The target was a DUF6624 domain-containing protein from Gammaproteobacteria, possibly one domain of a longer chain.

Target sequence: MHQRNASRLKEIIRAHCWPGISLVGEEASKAAWLVAQHSVSEAGFMAECVHLLEEAVAKDDAEGWHLAFLQDRVRTLAGEPQYYGTQFDVDENGWPTPFPIKDPASVNERRAQLGLDSLEERLGQMTEQERKRRANSQHAS

Starting nanobody (VHH) sequence: QVQLQESGGGLVQAGGSLRLSCAVSGISITEADMYWYRQAPGKQRELVAIIFSDGDIDYADSAKGRFTISRDNTKNTVYLQMDNLKPEDTAVYYCNAEEDQVHYWGQGTQVTVSS

Computed backbone of the complex, before any changes:
Amino acid sequence: MHQRNASRLKEIIRAHCWPGISLVGEEASKAAWLVAQHSVSEAGFMAECVHLLEEAVAKDDAEGWHLAFLQDRVRTLAGEPQYYGTQFDVDENGWPTPFPIKDPASVNERRAQLGLDSLEERLGQMTEQERKRRANSQHAS
Amino acid sequence: QVQLQESGGGLVQAGGSLRLSCAVSGISITEADMYWYRQAPGKQRELVAIIFSDGDIDYADSAKGRFTISRDNTKNTVYLQMDNLKPEDTAVYYCNAEEDQVHYWGQGTQVTVSS
Repeated sequence: MHQRNASRLKEIIRAHCWPGISLVGEEASKAAWLVAQHSVSEAGFMAECVHLLEEAVAKDDAEGWHLAFLQDRVRTLAGEPQYYGTQFDVDENGWPTPFPIKDPASVNERRAQLGLDSLEERLGQMTEQERKRRANSQHAS
Repeated sequence: QVQLQESGGGLVQAGGSLRLSCAVSGISITEADMYWYRQAPGKQRELVAIIFSDGDIDYADSAKGRFTISRDNTKNTVYLQMDNLKPEDTAVYYCNAEEDQVHYWGQGTQVTVSS
């Protein structure tokens, strides 16, 4: 089901620009974003998708958090500080910590502009997921 | 608690082969996207290959036709078979697991290809 849709979607993107919500509906537009998110071997294609997605978000025709996630993936894959703090590393004890963030004092303003919760709220969610993982490992039999 | 441990690196003549292993604990490799990266001295870390949680595979151009990523779910281990090695493949190779936008790294294994 899955990656033949990726090849088709690349053709659509190149022929028609970003498949926004108004053109293809919410589910298909999210599928387009997932294809871009998974194109990690094609840095140029991902960067092109960021640009197209920026235009769609500006028209309220795509989700702001799709842009935030894709932009940050492009940045972290390039070894550059991310803009929105959506990508996470782990510290020396295995707890989630964001990859470096550009101008971190203002990151929550940037997140809010794209409809994300605060960095602290997201980090708390990921920390709780890790706590549960460790607790489940101790209860496995 | 998530840990990745690479092995299989070493010194090899150009044209030779190596098989890298990445043993994973703390998560299931079928629930993560699994990456191989490499970093040569003075260069940026670069993607080599990826196997996604659903089993789909992609390769960087430098690896296509020469390298093969695979996994053994019963051993929770990911492999990189590297054939026809060239001096420019010399680097530290890193295994990475991504689960829910959180990245876990191994310590890396050195691969050195002599001419």

Residues are numbered sequentially along each chain, without an antibody scheme. All structures and outcomes here were computed by a model, and none was tested experimentally.

The site spanned several parts of the target. The nanobody's CDR2 lay against target H38, V40 and S41. Its CDR3 ran along the target strand containing F88 and V90, pairing backbones with F88, while binder E98 and E99 formed salt bridges with the target's helical R73 and R133. The starting design was the first baseline.

## Round 1: Q101G

Binder Q101, in CDR3, rested against target F69 and shared a backbone hydrogen bond with target F88. Replacing it with glycine was predicted to improve binding, and the mutant became the baseline. G101 kept the backbone bond but gave up F69, while binder D33 gained a salt bridge with target R73. Removing the side chain may have let the nanobody settle closer to that arginine.

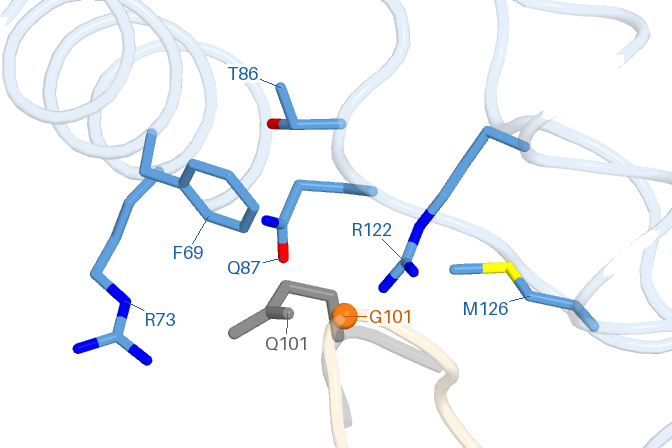
Q101G near target F69, R73 and Q87, with the old side chain in gray, the new one in orange and target residues in blue. Only one of the repeated predictions is pictured each time, with dashes for its possible hydrogen bonds; the description keeps to bonds found in a majority of the models.

## Round 2: Y59F

Binder Y59, in CDR2, only grazed target S41. Predicted binding was essentially unchanged with phenylalanine, so the baseline stood. F59 was just as peripheral, suggesting that the hydroxyl contributed little.

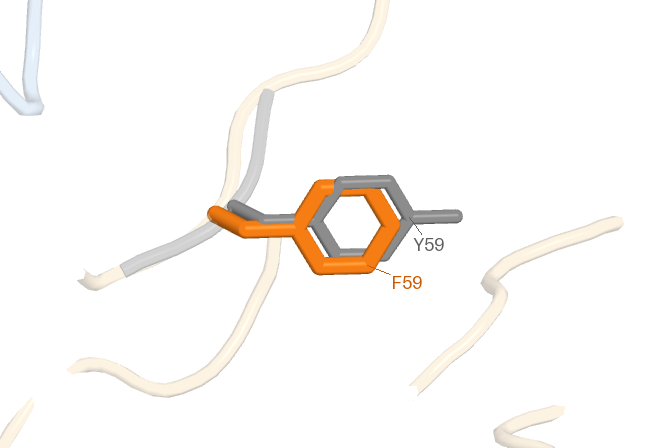
Y59F, with no target residue close enough to be drawn.

## Round 3: D56S

In CDR2, binder D56 lay against target H2 and hydrogen-bonded to it. The serine mutant was expected to be a weaker binder and was dropped. S56 made no lasting contact with the target, probably because it lacked the reach and charge of the carboxylate.

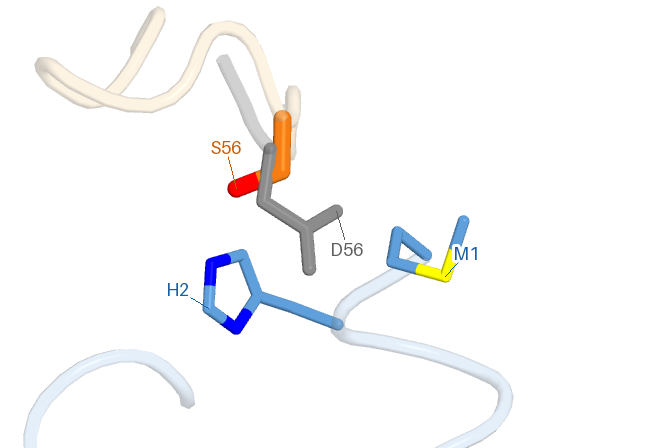
D56S beside target M1 and H2.

## Round 4: F52Y

The ring of binder F52, also in CDR2, sat against target H38 and V40. Tyrosine made no appreciable difference to predicted binding and was not kept. Y52 preserved both contacts and added hydrogen bonds to those residues' backbones, but binder D56 lost its packing with target H2, and binder D58 with target V40. Gains and losses may have cancelled.

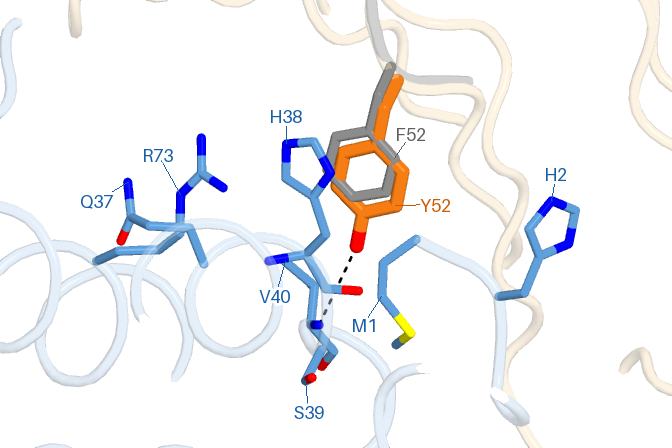
F52Y near target H38, S39 and V40.

## Round 5: F52K

Lysine next replaced the same ring against target H38 and V40. This was predicted to impair binding severely, and F52 stayed. K52 reached H38 but lost V40. A flexible, positively charged chain was probably a poor substitute for a flat aromatic surface.

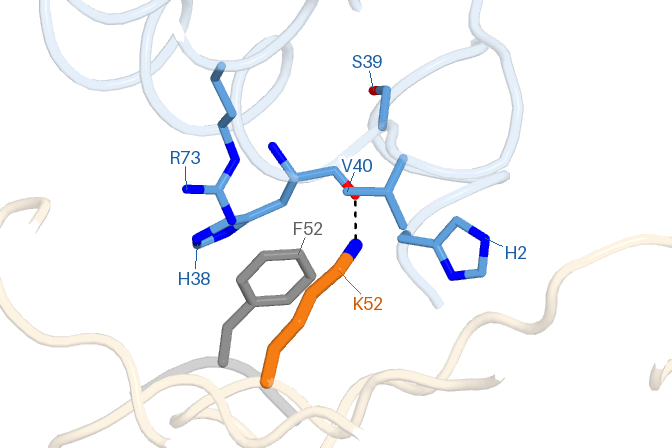
F52K near target H38, V40 and R73.

## Round 6: D54H

Binder D54, in CDR2, made only glancing contact with target H38. With histidine, the design was expected to be a much weaker binder and was discarded. H54 was equally marginal, so its own contacts did not explain the result. Elsewhere, binder D33 lost its salt bridge with target R73, and binder F52 and D58 left target V40, hinting at a wider shift.

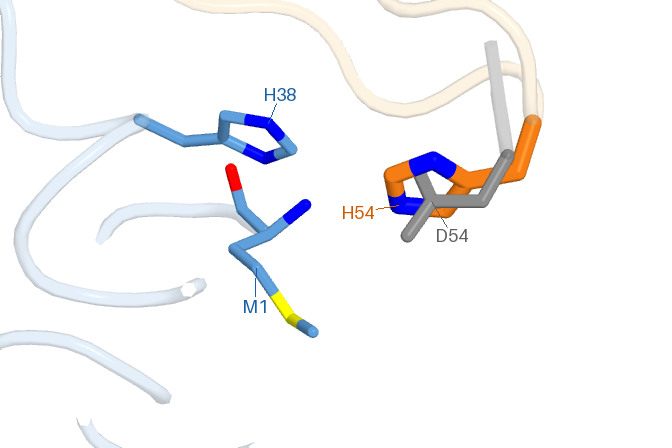
D54H near target M1 and H38.

## Round 7: Y59S + V102L

Binder Y59 brushed target S41, while binder V102, in CDR3, nestled against target F88 and M126. Together the mutations were predicted to improve binding, and both entered the baseline. S59 remained peripheral, and L102 contacted target F88, V90 and P96. Binder G26 lost a backbone hydrogen bond to target R133, and binder F52 lost target V40. The longer leucine plausibly filled its hydrophobic patch better, although neither mutation was tried alone.

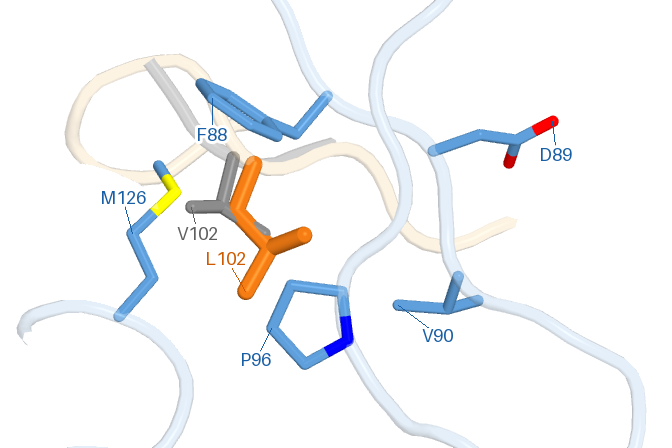
V102L among target F88, V90, P96 and M126.

## Round 8: D56N + G101V

Binder D56 now touched target H2 and hydrogen-bonded to target H38, while binder G101 offered only its backbone bond to target F88. The double mutant was expected to be a far weaker binder, and neither change was kept. N56 touched target M1 and H2 but lost the H38 bond. V101 retained the backbone bond and added packing with target F69, T86, F88 and M126. However, binder D33 lost its salt bridge with target R73, and binder D58 its bonds to the backbone of target V40 and S41. The added packing may have come at the expense of these polar links, but either mutation could have been responsible.

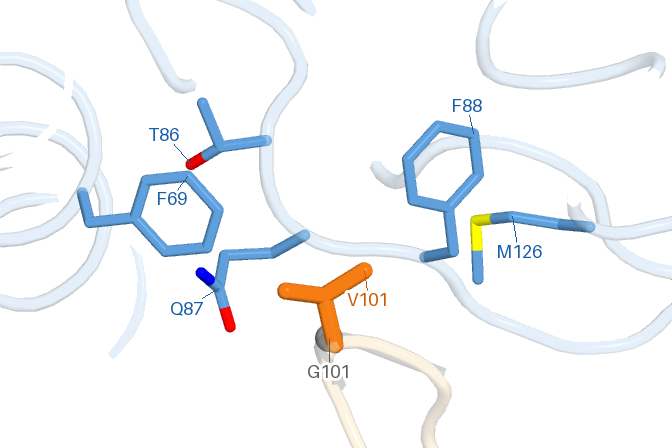
G101V among target F69, T86, F88 and M126.

## Round 9: G101Q

Glutamine was restored at binder G101, whose sole contact was the backbone bond to target F88. The reversal was predicted to impair binding sharply, so glycine remained. Q101 kept that bond and touched target F69 and Q87. Binder D33 again lost target R73, and CDR2 shifted its contacts toward target M1 and H2, giving up bonds to H38 and V40. With both glutamine and valine at 101 the D33 salt bridge was absent, suggesting that a side chain there disturbed the nanobody's seating.

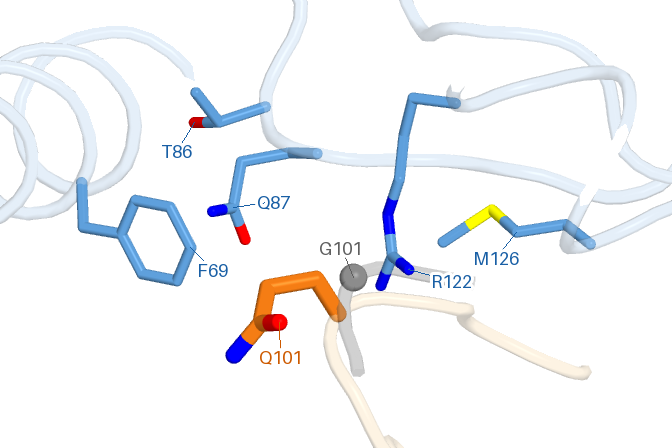
G101Q near target F69, T86 and Q87.

## Round 10: D56G

Glycine replaced binder D56, which lay against target H2 and bonded to target H38. The result was expected to be a weaker binder and was set aside. Like serine, G56 held no stable contact, supporting the inference that the aspartate side chain helped anchor CDR2.

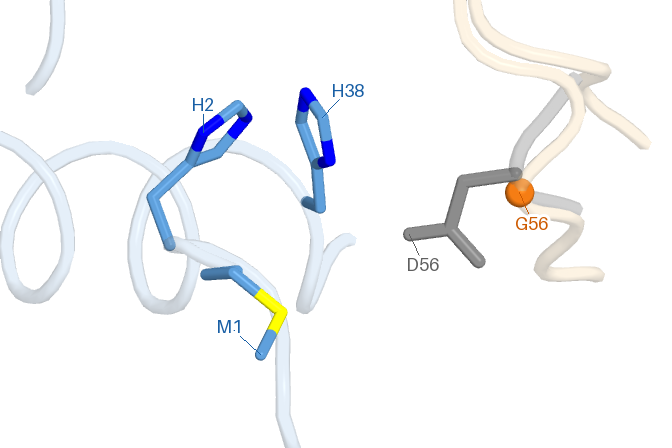
D56G near target M1, H2 and H38.

## Round 11: F52L

In this baseline, binder F52 rested on target H38 alone. Leucine was predicted to impair binding greatly and was not adopted. L52 still touched H38. Binder D33 gained a bond to that histidine and binder I50 met target V40, but binder D56 lost its H38 bond and binder D58 its packing with target S41. Since tyrosine was tolerated and lysine and leucine were not, the position seemed to need an aromatic ring.

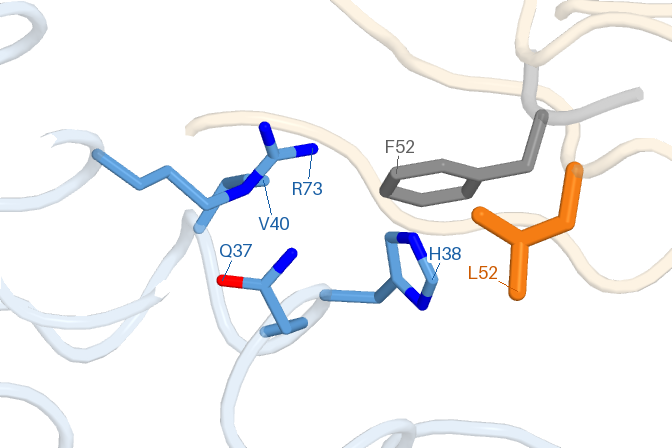
F52L near target Q37, H38 and V40.

## Round 12: E98D

Binder E98, in CDR3, formed a salt bridge with target R73. Shortening it to aspartate left predicted binding about level, and the baseline was retained. D98 kept the bridge, and binder F52 regained target V40. Either acid apparently could reach the arginine.

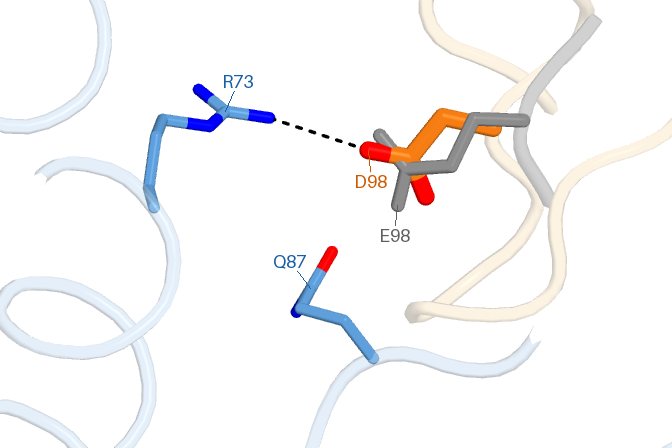
E98D beside target R73 and Q87.

## Round 13: G26W

Binder G26, in CDR1, lay at the fringe of target R133. The tryptophan mutant was expected to be neither a stronger nor a weaker binder and was not carried forward. W26 leaned on target S137, a small polar residue that probably offered the large ring little useful surface.

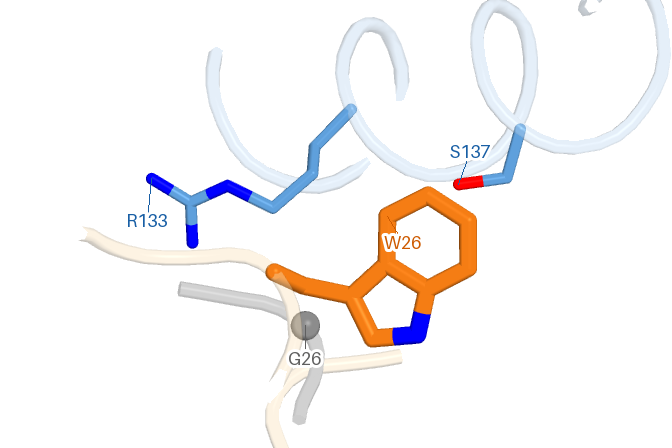
G26W near target R133 and S137.

## Round 14: Y35W

Binder Y35, in CDR1, hydrogen-bonded to target R73. Tryptophan here was expected to give a stronger binder, and it joined the baseline. W35 traded that bond for packing against target V40, R73 and L77, and binder G26 recovered its backbone bond to target R133. The broader ring likely covered the two hydrophobic residues while lying along the arginine.

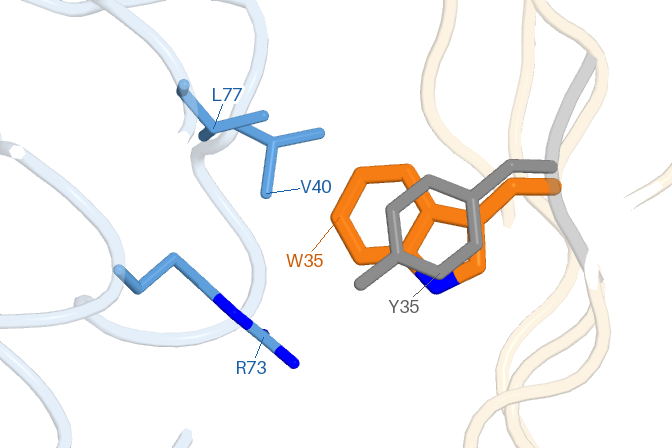
Y35W among target V40, R73 and L77.

## Round 15: D100H

Binder D100, in CDR3, hydrogen-bonded through its backbone to target R122. Predicted binding hardly moved with histidine, so D100 stayed. H100 kept the bond, though binder D56 and I57 lost contacts with target H2. A backbone interaction plausibly depended little on the side chain.

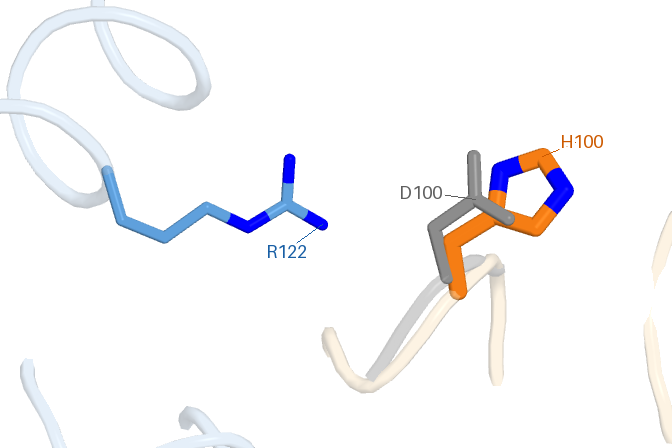
D100H beside target R122.

## Round 16: I50L + D56T

In CDR2, binder I50 skimmed target V40, while binder D56 touched target H2 and bonded to target H38. This pair was predicted to impair binding substantially and was rejected. L50 sat more firmly against V40. T56 still touched H2 but lost the H38 bond, and binder I57 lost its backbone bond to H2. Losing the aspartate fitted the earlier results at 56, but a cost from I50L could not be excluded.

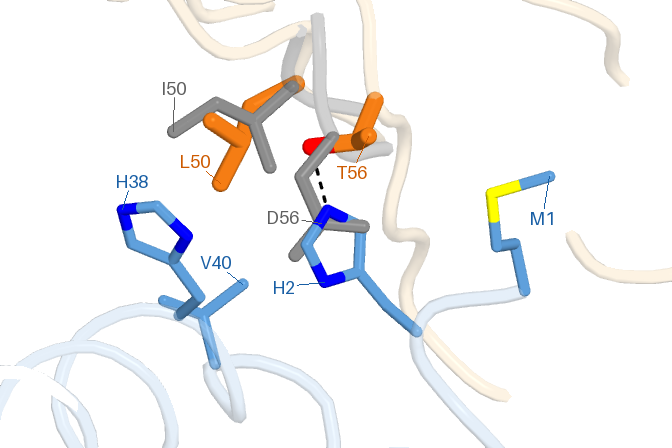
D56T + I50L near target H2, H38 and V40.

## What the predictions favored

The best design came from round 14 and carried Y35W + Y59S + Q101G + V102L. It was expected to be a much stronger binder than the starting nanobody, and its interface was modelled with confidence.

Final sequence: QVQLQESGGGLVQAGGSLRLSCAVSGISITEADMWWYRQAPGKQRELVAIIFSDGDIDSADSAKGRFTISRDNTKNTVYLQMDNLKPEDTAVYYCNAEEDGLHYWGQGTQVTVSS

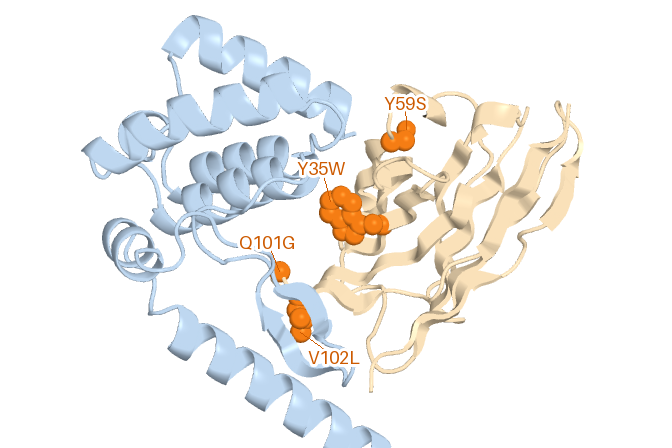
The final complex, with the target in pale blue, the binder in pale orange and side chains that differ from the start as orange spheres.

In CDR3, the predictions favored backbone pairing of binder 101 and 103 with target F88, with glycine at 101. Leucine at binder 102 fitted against target F88, P96 and M126, though its benefit was seen only alongside Y59S. Around target R73, they favored tryptophan at binder 35, also covering target V40 and L77, with acids at binder 33 and 98; either acid served at 98. Binder E99 paired with target R133 but was never varied.

In CDR2, the predictions favored an aromatic ring at binder 52 against target H38, and aspartate at binder 56 between target H2 and H38. The unvaried binder D58 hydrogen-bonded to target H2, V40 and S41. Binder positions 26, 59 and 100 tolerated the substitutions tried. The predictions argued against adding bulk at binder 101, removing the ring at 52, replacing D56 or placing histidine at 54, even where a replacement made new contacts.